# Side-chain replacements in a minibinder against a Kazal-like domain

The target was a Kazal-like domain-containing protein from Cytophagales.

Target sequence: MRYLNFIVLLVVFSCKEEQECIIVEVTDPKPCTYHYQPVCGCNEVTYGNACAAESAGVMTYSEGECE

Starting minibinder: NALALMRAKILAARAAALAALEEMGGERAERLRRMIDELVAAVSPSDMKNLYENLLQIYQILEQGLERGEEEEAAEGAEKILEAMRRRIERKKQ

Co-folded model of the target and the binder:
């Protein structure tokens, strides 16, 4: 049992934050309607609708407001 | 430090949203301004990033409304988002 256990703990701790929610670069955002059908982005932000989430680069979201 | 940077981002996003609201004018714009200021005043460090992203969303909605002559619809959409953020902050206080 050597440095490997220590390094594994550090890597695991770091990976949790980055691996769950990837925000992509959006260079040509589409205009969205103003209709309120909220989604909760993987970044825990409530967007007014799915189009708004995707325009912000948040491609992973669930239906409804974030709790 | 990270908190100071996030607060600076919040204040910048607030300024942009407030400028758009001032251009719209009217009672709804004034109400939205007050809601934004209440949220900025009440935000805890754990919600700062969330508030920042919501203010950016609000700004984009309001700017689209101004550009397209859809001010009432944009303001209604922005208000719904601010209400959702207000609900989130209130739940965390309990």
């Amino acid at each position: 049992m050597r440095y490997l256990n220590f390094i594994v703990l550090l890597v695991v701790f770091s990976c949790k934050e980055e691996q769950e929610c990837i925000i992509v670069e959006v260079t040509d955002p589409k205009p969205c309607t103003y209709h309120y059908q909220p989604v909760c982005g993987c970044n825990e932000v409530t967007y007014g609708n799915a189009c708004a989430a995707e325009s912000a680069g948040v491609m992973t979201y669930s239906e409804g407001e974030c709790e | 430090n990270a908190l100071a940077l996030m607060r600076a981002k919040i204040l910048a996003a607030r300024a942009a949203a407030l400028a758009a609201l001032e251009e719209m004018g009217g009672e709804r714009a004034e109400r939205l301004r007050r809601m934004i200021d209440e949220l900025v005043a009440a935000v805890s460090p754990s919600d700062m990033k969330n508030l920042y992203e919501n203010l950016l969303q609000i700004y984009q909605i309001l700017e689209q409304g101004l550009e397209r002559g859809e001010e009432e619809e944009a303001a209604e959409g922005a208000e719904k988002i601010l209400e959702a953020m207000r609900r989130r902050i209130e739940r965390k206080k309990q």

All structures and binding changes were computed rather than measured, reflecting how a predictive model judged each variant's interface.

1. E73F+G77W was predicted to bind worse than the starting design, which remained the baseline. Both positions lay in the binder's fourth helix. Phe73 touched the target's Tyr34 as glutamate had, while Trp77, replacing a glycine that only grazed that ring, reached target Tyr34, Tyr36, Gly48 and Ala52. The broader contact did not explain the decline.

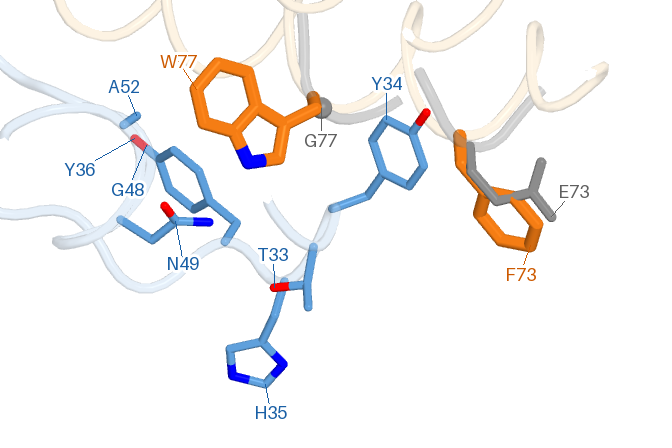
G77W and E73F near target Tyr34, Tyr36, Gly48 and Ala52, with old side chains gray, new ones orange and target residues blue. Here and below, any dashes link polar atoms that lie close in one sampled model; the description keeps to bonds found in a majority of the models.

2. E53M+I81V was predicted to bind better and became the baseline. In the third helix, Met53 took over glutamate's contact with target Val45, plausibly a better match for that nonpolar side chain. Val81 only brushed the target, where isoleucine had rested against its Gly48, but binder Ala84 now reached target Thr46 and binder Arg88 hydrogen-bonded to the target's Glu67 backbone. Neither replacement could be credited alone.

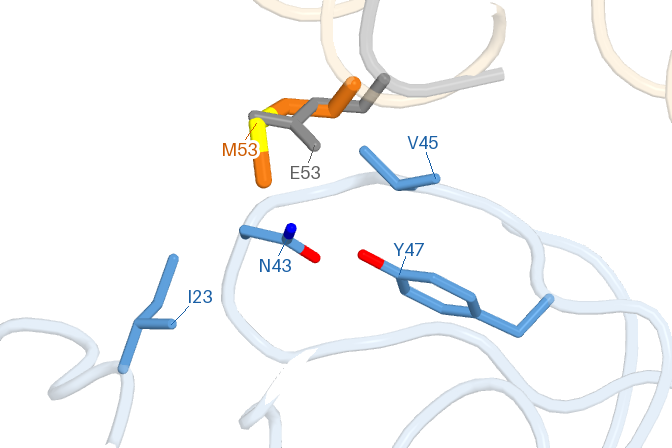
E53M beside target Val45 and Tyr47.

3. With Q57W+R87G, predicted binding was far worse, and the baseline stood. Gln57, in the third helix, had lain against target Tyr47 and hydrogen-bonded to the backbone of Thr46 and Gly48; tryptophan touched only target Ala52. Glycine at 87, in the fourth helix, gave up the salt bridge to target Glu65. The binder shifted its pose, perhaps because polar anchors in both helices had gone.

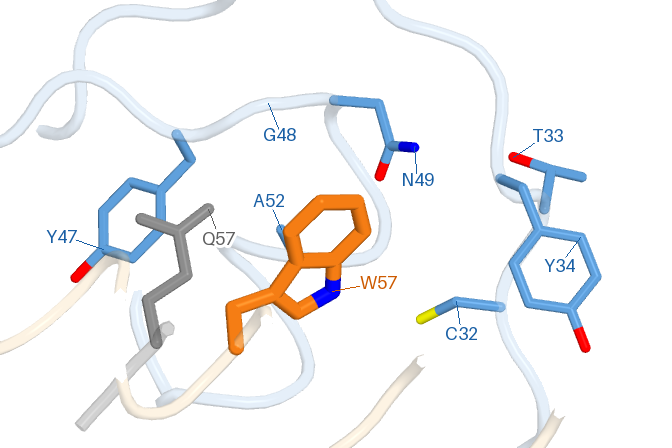
Q57W near target Tyr47, Gly48 and Ala52.

4. V81I+R87Y was also predicted to bind far worse and was discarded. Ile81 recovered its contact with target Gly48, but Tyr87 found no steady partner in place of Glu65, and binder Arg88 lost its salt bridge to target Glu44. Since the starting design had accommodated Ile81, the missing charge pairs seemed the likelier cause.

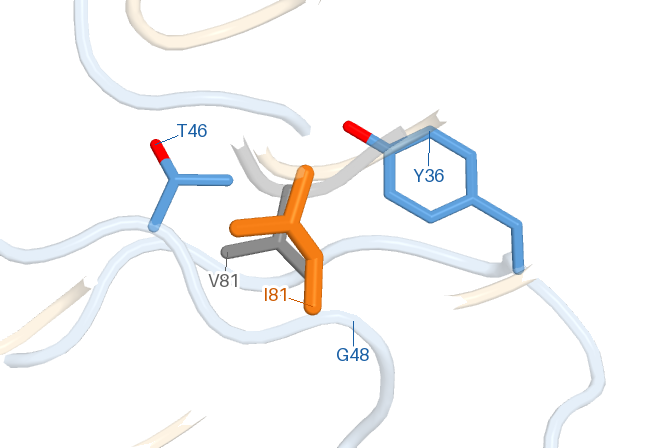
V81I facing target Tyr36, Thr46 and Gly48.

5. Q57P+R91K gave worse predicted binding and was not kept. Pro57 still met target Tyr47 but lacked glutamine's hydrogen bonds, and proline tends to strain a helix. Late in the fourth helix, Arg91 had bonded to the target's Cys66 backbone and touched Glu67. Lysine made no steady contact despite its matching charge, suggesting that arginine's reach and hydrogen-bonding geometry mattered.

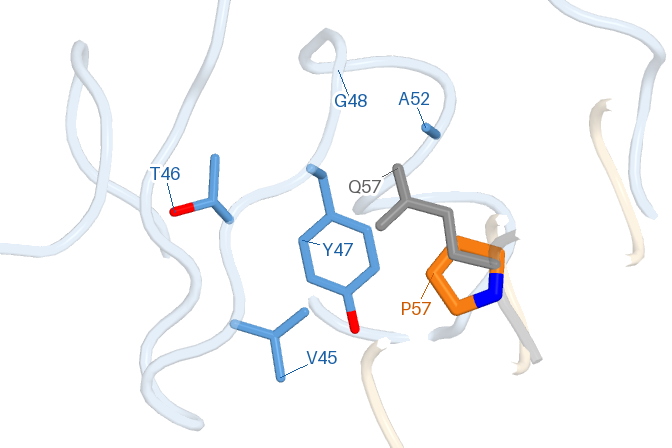
Q57P beside target Thr46, Tyr47 and Gly48.

6. R87I+R91L was predicted to bind far worse, leaving the baseline in place. Neither aliphatic side chain engaged the target steadily, so both the salt bridge to its Glu65 and the hydrogen bond to its Cys66 backbone disappeared. The target's acidic C-terminal stretch apparently offered little to hydrocarbon side chains here.

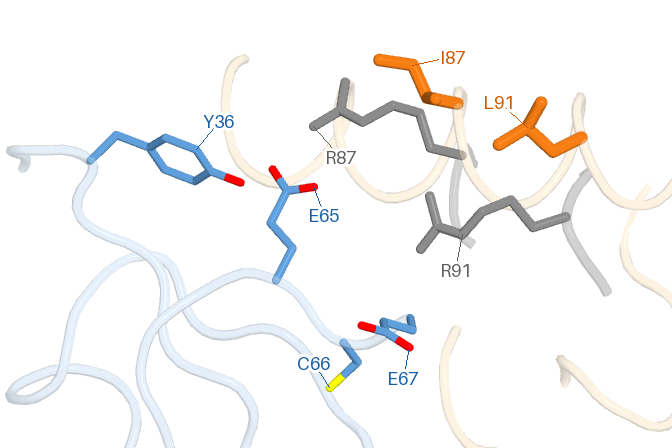
R91L and R87I near target Glu65, Cys66 and Glu67.

7. For I61M+A74L the prediction was far worse binding, and both were dropped. The original residues met target Tyr34 from the third and fourth helices, respectively. Leu74 still touched the ring, but Met61 scarcely did, and binder Gln64 and Gly65 lost their hydrogen bonds to it. The larger leucine may have crowded the tyrosine out of its seat.

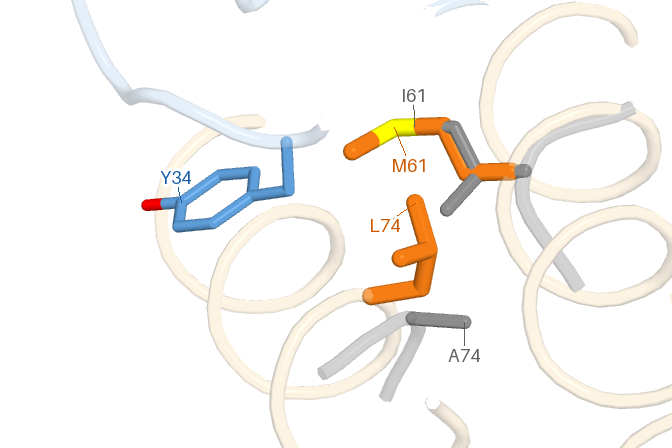
A74L and I61M around target Tyr34.

8. Q57H+K80R was predicted to bind worse and was set aside. His57 preserved the contact with target Tyr47 and the bond to the Gly48 backbone, but not the bond to Thr46. In the fourth helix, Arg80 lay against target Tyr36 just as lysine had. The rigid imidazole may have fitted the strand edge less well than flexible glutamine, although its effect was not isolated.

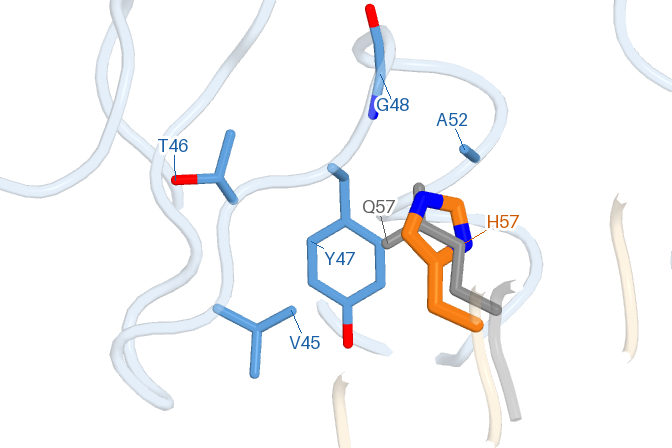
Q57H alongside target Thr46, Tyr47 and Gly48.

9. E70F+R91T left predicted binding far worse, so the baseline was retained. Glu70, in the loop between the third and fourth helices, had both touched target Tyr34 and hydrogen-bonded to it; phenylalanine could only touch it. Thr91 lost arginine's hold on target Cys66 and Glu67. Polar links thus vanished from both ends of the interface, probably accounting for the drop.

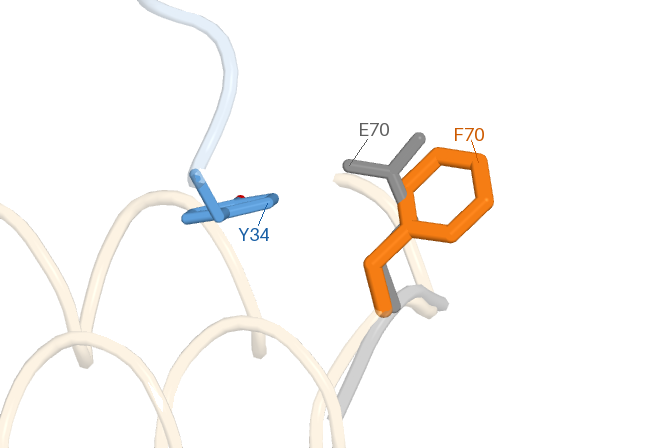
E70F next to target Tyr34.

10. A74E+A84H was predicted to bind far worse and was abandoned. Binder Ala74 had sat against target Tyr34, and Ala84 against target Thr46 and Glu65. The variant could not be placed on the target reliably, so its contacts were unknown. Larger polar groups may simply have had no room at one or both sites.

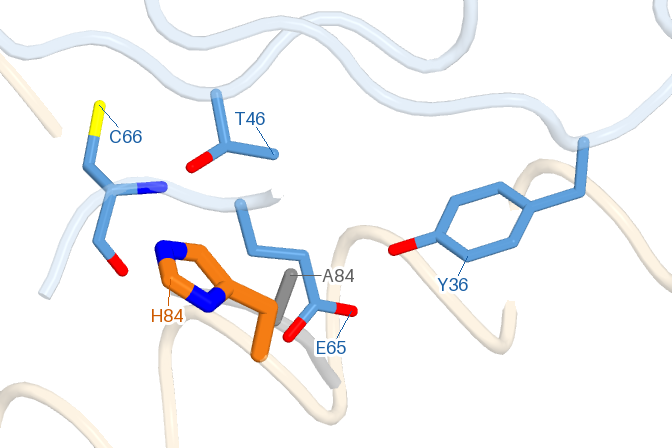
A84H near target Tyr36, Thr46 and Glu65.

11. Q57E+I61M was predicted to bind better and formed the new baseline. Glu57 kept the Tyr47 contact and Gly48 backbone bond on the target, lost the Thr46 bond, and gained contact with Ala52. Met61 lay against target Tyr34, as isoleucine had. Binder Lys49 and Asn50 now reached target Val45, while Ala84 lost its contacts. Glutamate's glutamine-like shape probably preserved the fit, and the acceptance of Met61 here cast suspicion on Leu74 in trial 7.

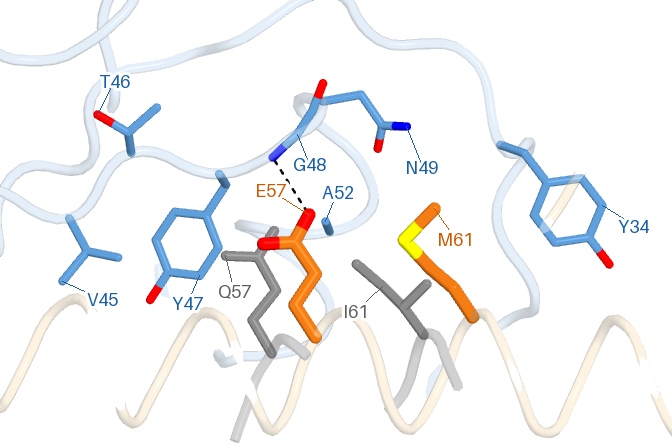
Q57E and I61M with target Tyr34, Tyr47, Gly48 and Ala52.

12. K49L+Q64T, both in the third helix, left predicted binding about the same and was not adopted. Leu49 kept lysine's contact with target Val45 but lost its bond to the Asn43 backbone. Thr64 still touched target Tyr34, without glutamine's Pro31 contact or hydrogen bonds to Cys32 and Tyr34. Either those links mattered little or the replacements offset each other.

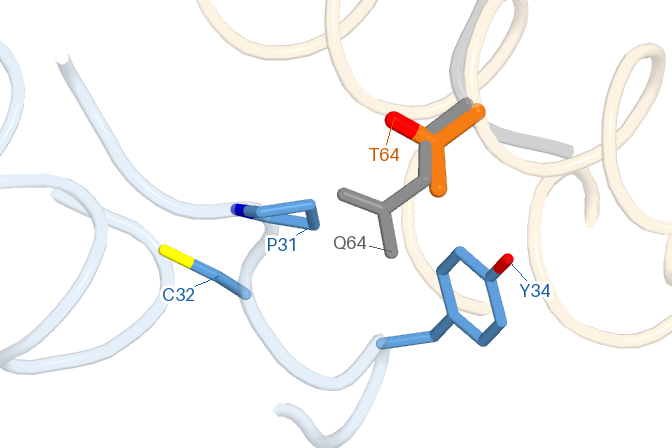
Q64T near target Pro31, Cys32 and Tyr34.

13. E57K+R87T was predicted to bind far worse, and the baseline held. Lysine reversed the charge of a side chain that had met target Tyr47, Gly48 and Ala52, while threonine removed the positive partner of target Glu65. No dependable binding geometry emerged, so the damage could not be divided between them.

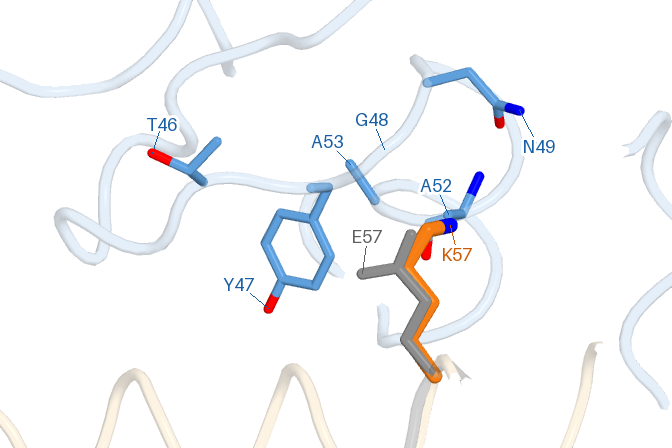
E57K near target Tyr47, Gly48 and Ala52, with the variant superimposed on the baseline pose.

14. Predicted binding was worse for M61V+R91F, which was not carried forward. Val61 maintained methionine's contact with target Tyr34. Phe91 could not replace arginine's bond to the target's Cys66 backbone, and binder Arg88 lost a bond to the target's Glu44 backbone. These polar losses offered a clearer explanation than the smaller residue at 61.

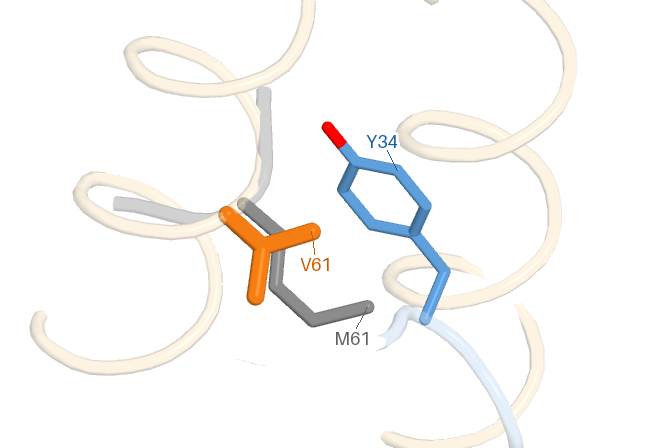
M61V against target Tyr34.

15. G65A+V81F was predicted to bind about as well as the baseline, which stayed. In the third helix, Ala65 retained glycine's backbone bond to target Tyr34 and added nonpolar contact. Phe81 extended from target Tyr36, which valine now touched in the baseline, to Tyr47 and Gly48. These gains may have balanced the loss of binder Arg87's salt bridge and of the contacts from binder Lys49 and Asn50 to target Val45.

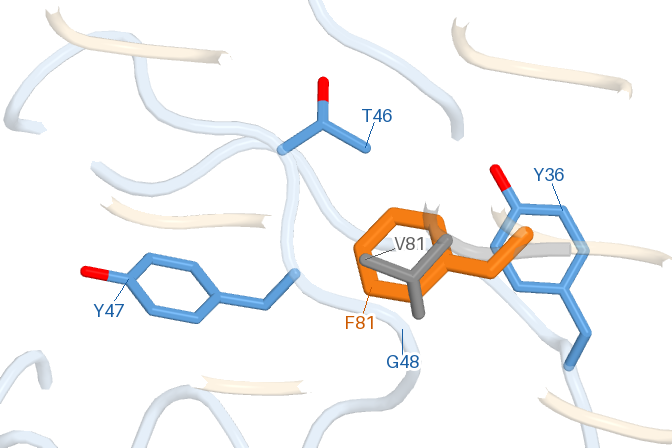
V81F beside target Tyr36, Tyr47 and Gly48.

16. N54S+R91W was predicted to bind worse and was rejected. Asn54, in the third helix, had hydrogen-bonded to the target's Thr46 backbone, which the shorter serine hardly reached. Trp91 found no steady contact in place of the bond to target Cys66, and binder Arg88 again lost its bond to target Glu44. Bulk appeared to be no substitute for hydrogen bonding there.

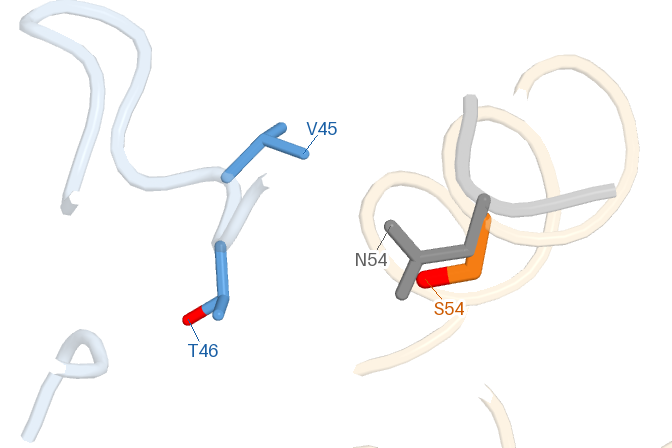
N54S near target Val45 and Thr46.

17. With K49L+V81L, the design was predicted to bind better, and it became the baseline. Leu49 gave up lysine's bond to target Asn43 but presented a nonpolar surface to Val45. Leu81 met target Thr46 instead of Tyr36, and binder Ala84 regained contact with target Glu65. Leucine may have seated the fourth helix better, but K49L had been tested only alongside other replacements, leaving the credit uncertain.

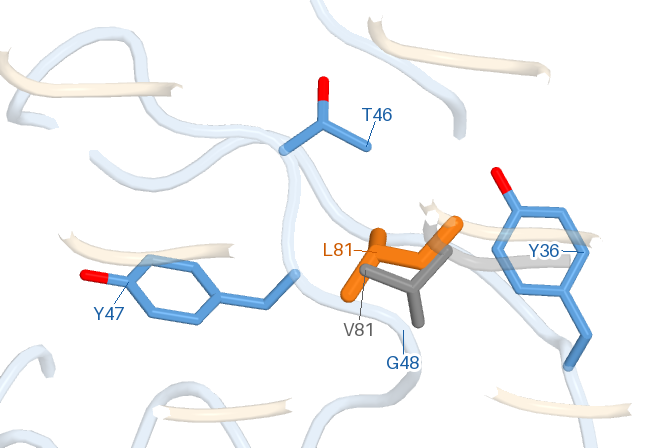
V81L among target Tyr36, Thr46, Tyr47 and Gly48.

18. N50S+E70I was predicted to bind far worse and was not retained. Asn50, in the third helix, had touched target Val45 and bonded to the Thr46 backbone; serine bonded to the Glu44 backbone instead. Ile70 touched target Tyr34 without glutamate's hydrogen bond. Binder Leu49 also left target Val45, and binder Gln64 lost its bond to target Cys32, suggesting a disturbance along the helix.

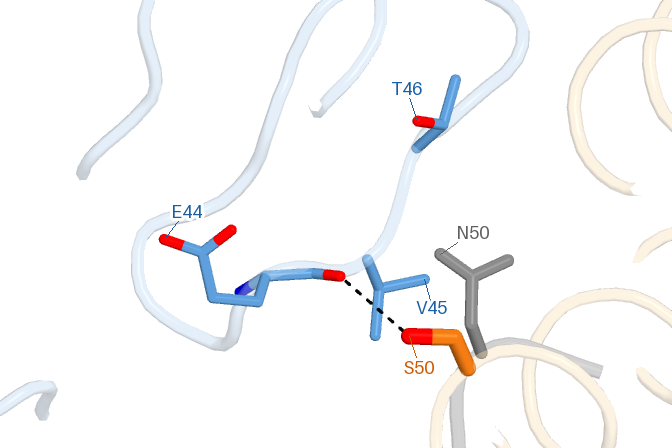
N50S beside target Glu44, Val45 and Thr46.

The best design was that of trial 17, carrying K49L+E53M+Q57E+I61M+I81L relative to the start. It was predicted to bind far better than the starting design, with a confidently modelled interface.

Final minibinder: NALALMRAKILAARAAALAALEEMGGERAERLRRMIDELVAAVSPSDMLNLYMNLLEIYQMLEQGLERGEEEEAAEGAEKLLEAMRRRIERKKQ

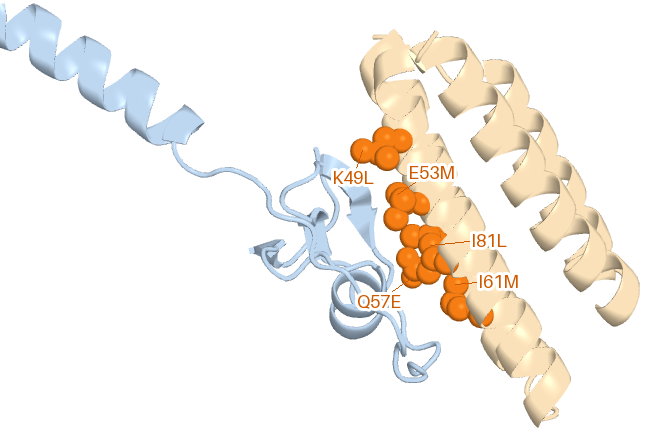
The final complex, with the target pale blue, the binder pale orange and side chains differing from the start as orange spheres.

The predictions favored a close enclosure of target Tyr34, with nonpolar contact from binder Met61 and Ala74 and hydrogen bonds from Gln64, the Gly65 backbone and Glu70. Variants that enlarged Ala74 or made Glu70 hydrophobic fared much worse, whereas the one shortening Gln64 held level.

Along the target's strand, they favored nonpolar binder residues at 49 and 53 over Val45, asparagines at 50 and 54 for the Thr46 backbone, and glutamate or glutamine at 57 for Tyr47 and Gly48. Aromatic residues, proline and lysine at 57 appeared only in poorer variants. Binder position 81 accepted several hydrophobic side chains, with leucine in the best design, beside a small Ala84.

At the target's acidic end, they favored binder Arg87 opposite Glu65 and Arg91 at the Cys66 backbone; every variant replacing either was predicted to bind worse. Because replacements came in pairs, these preferences remained inferences, but together they argued against trading polar anchors for hydrophobic bulk.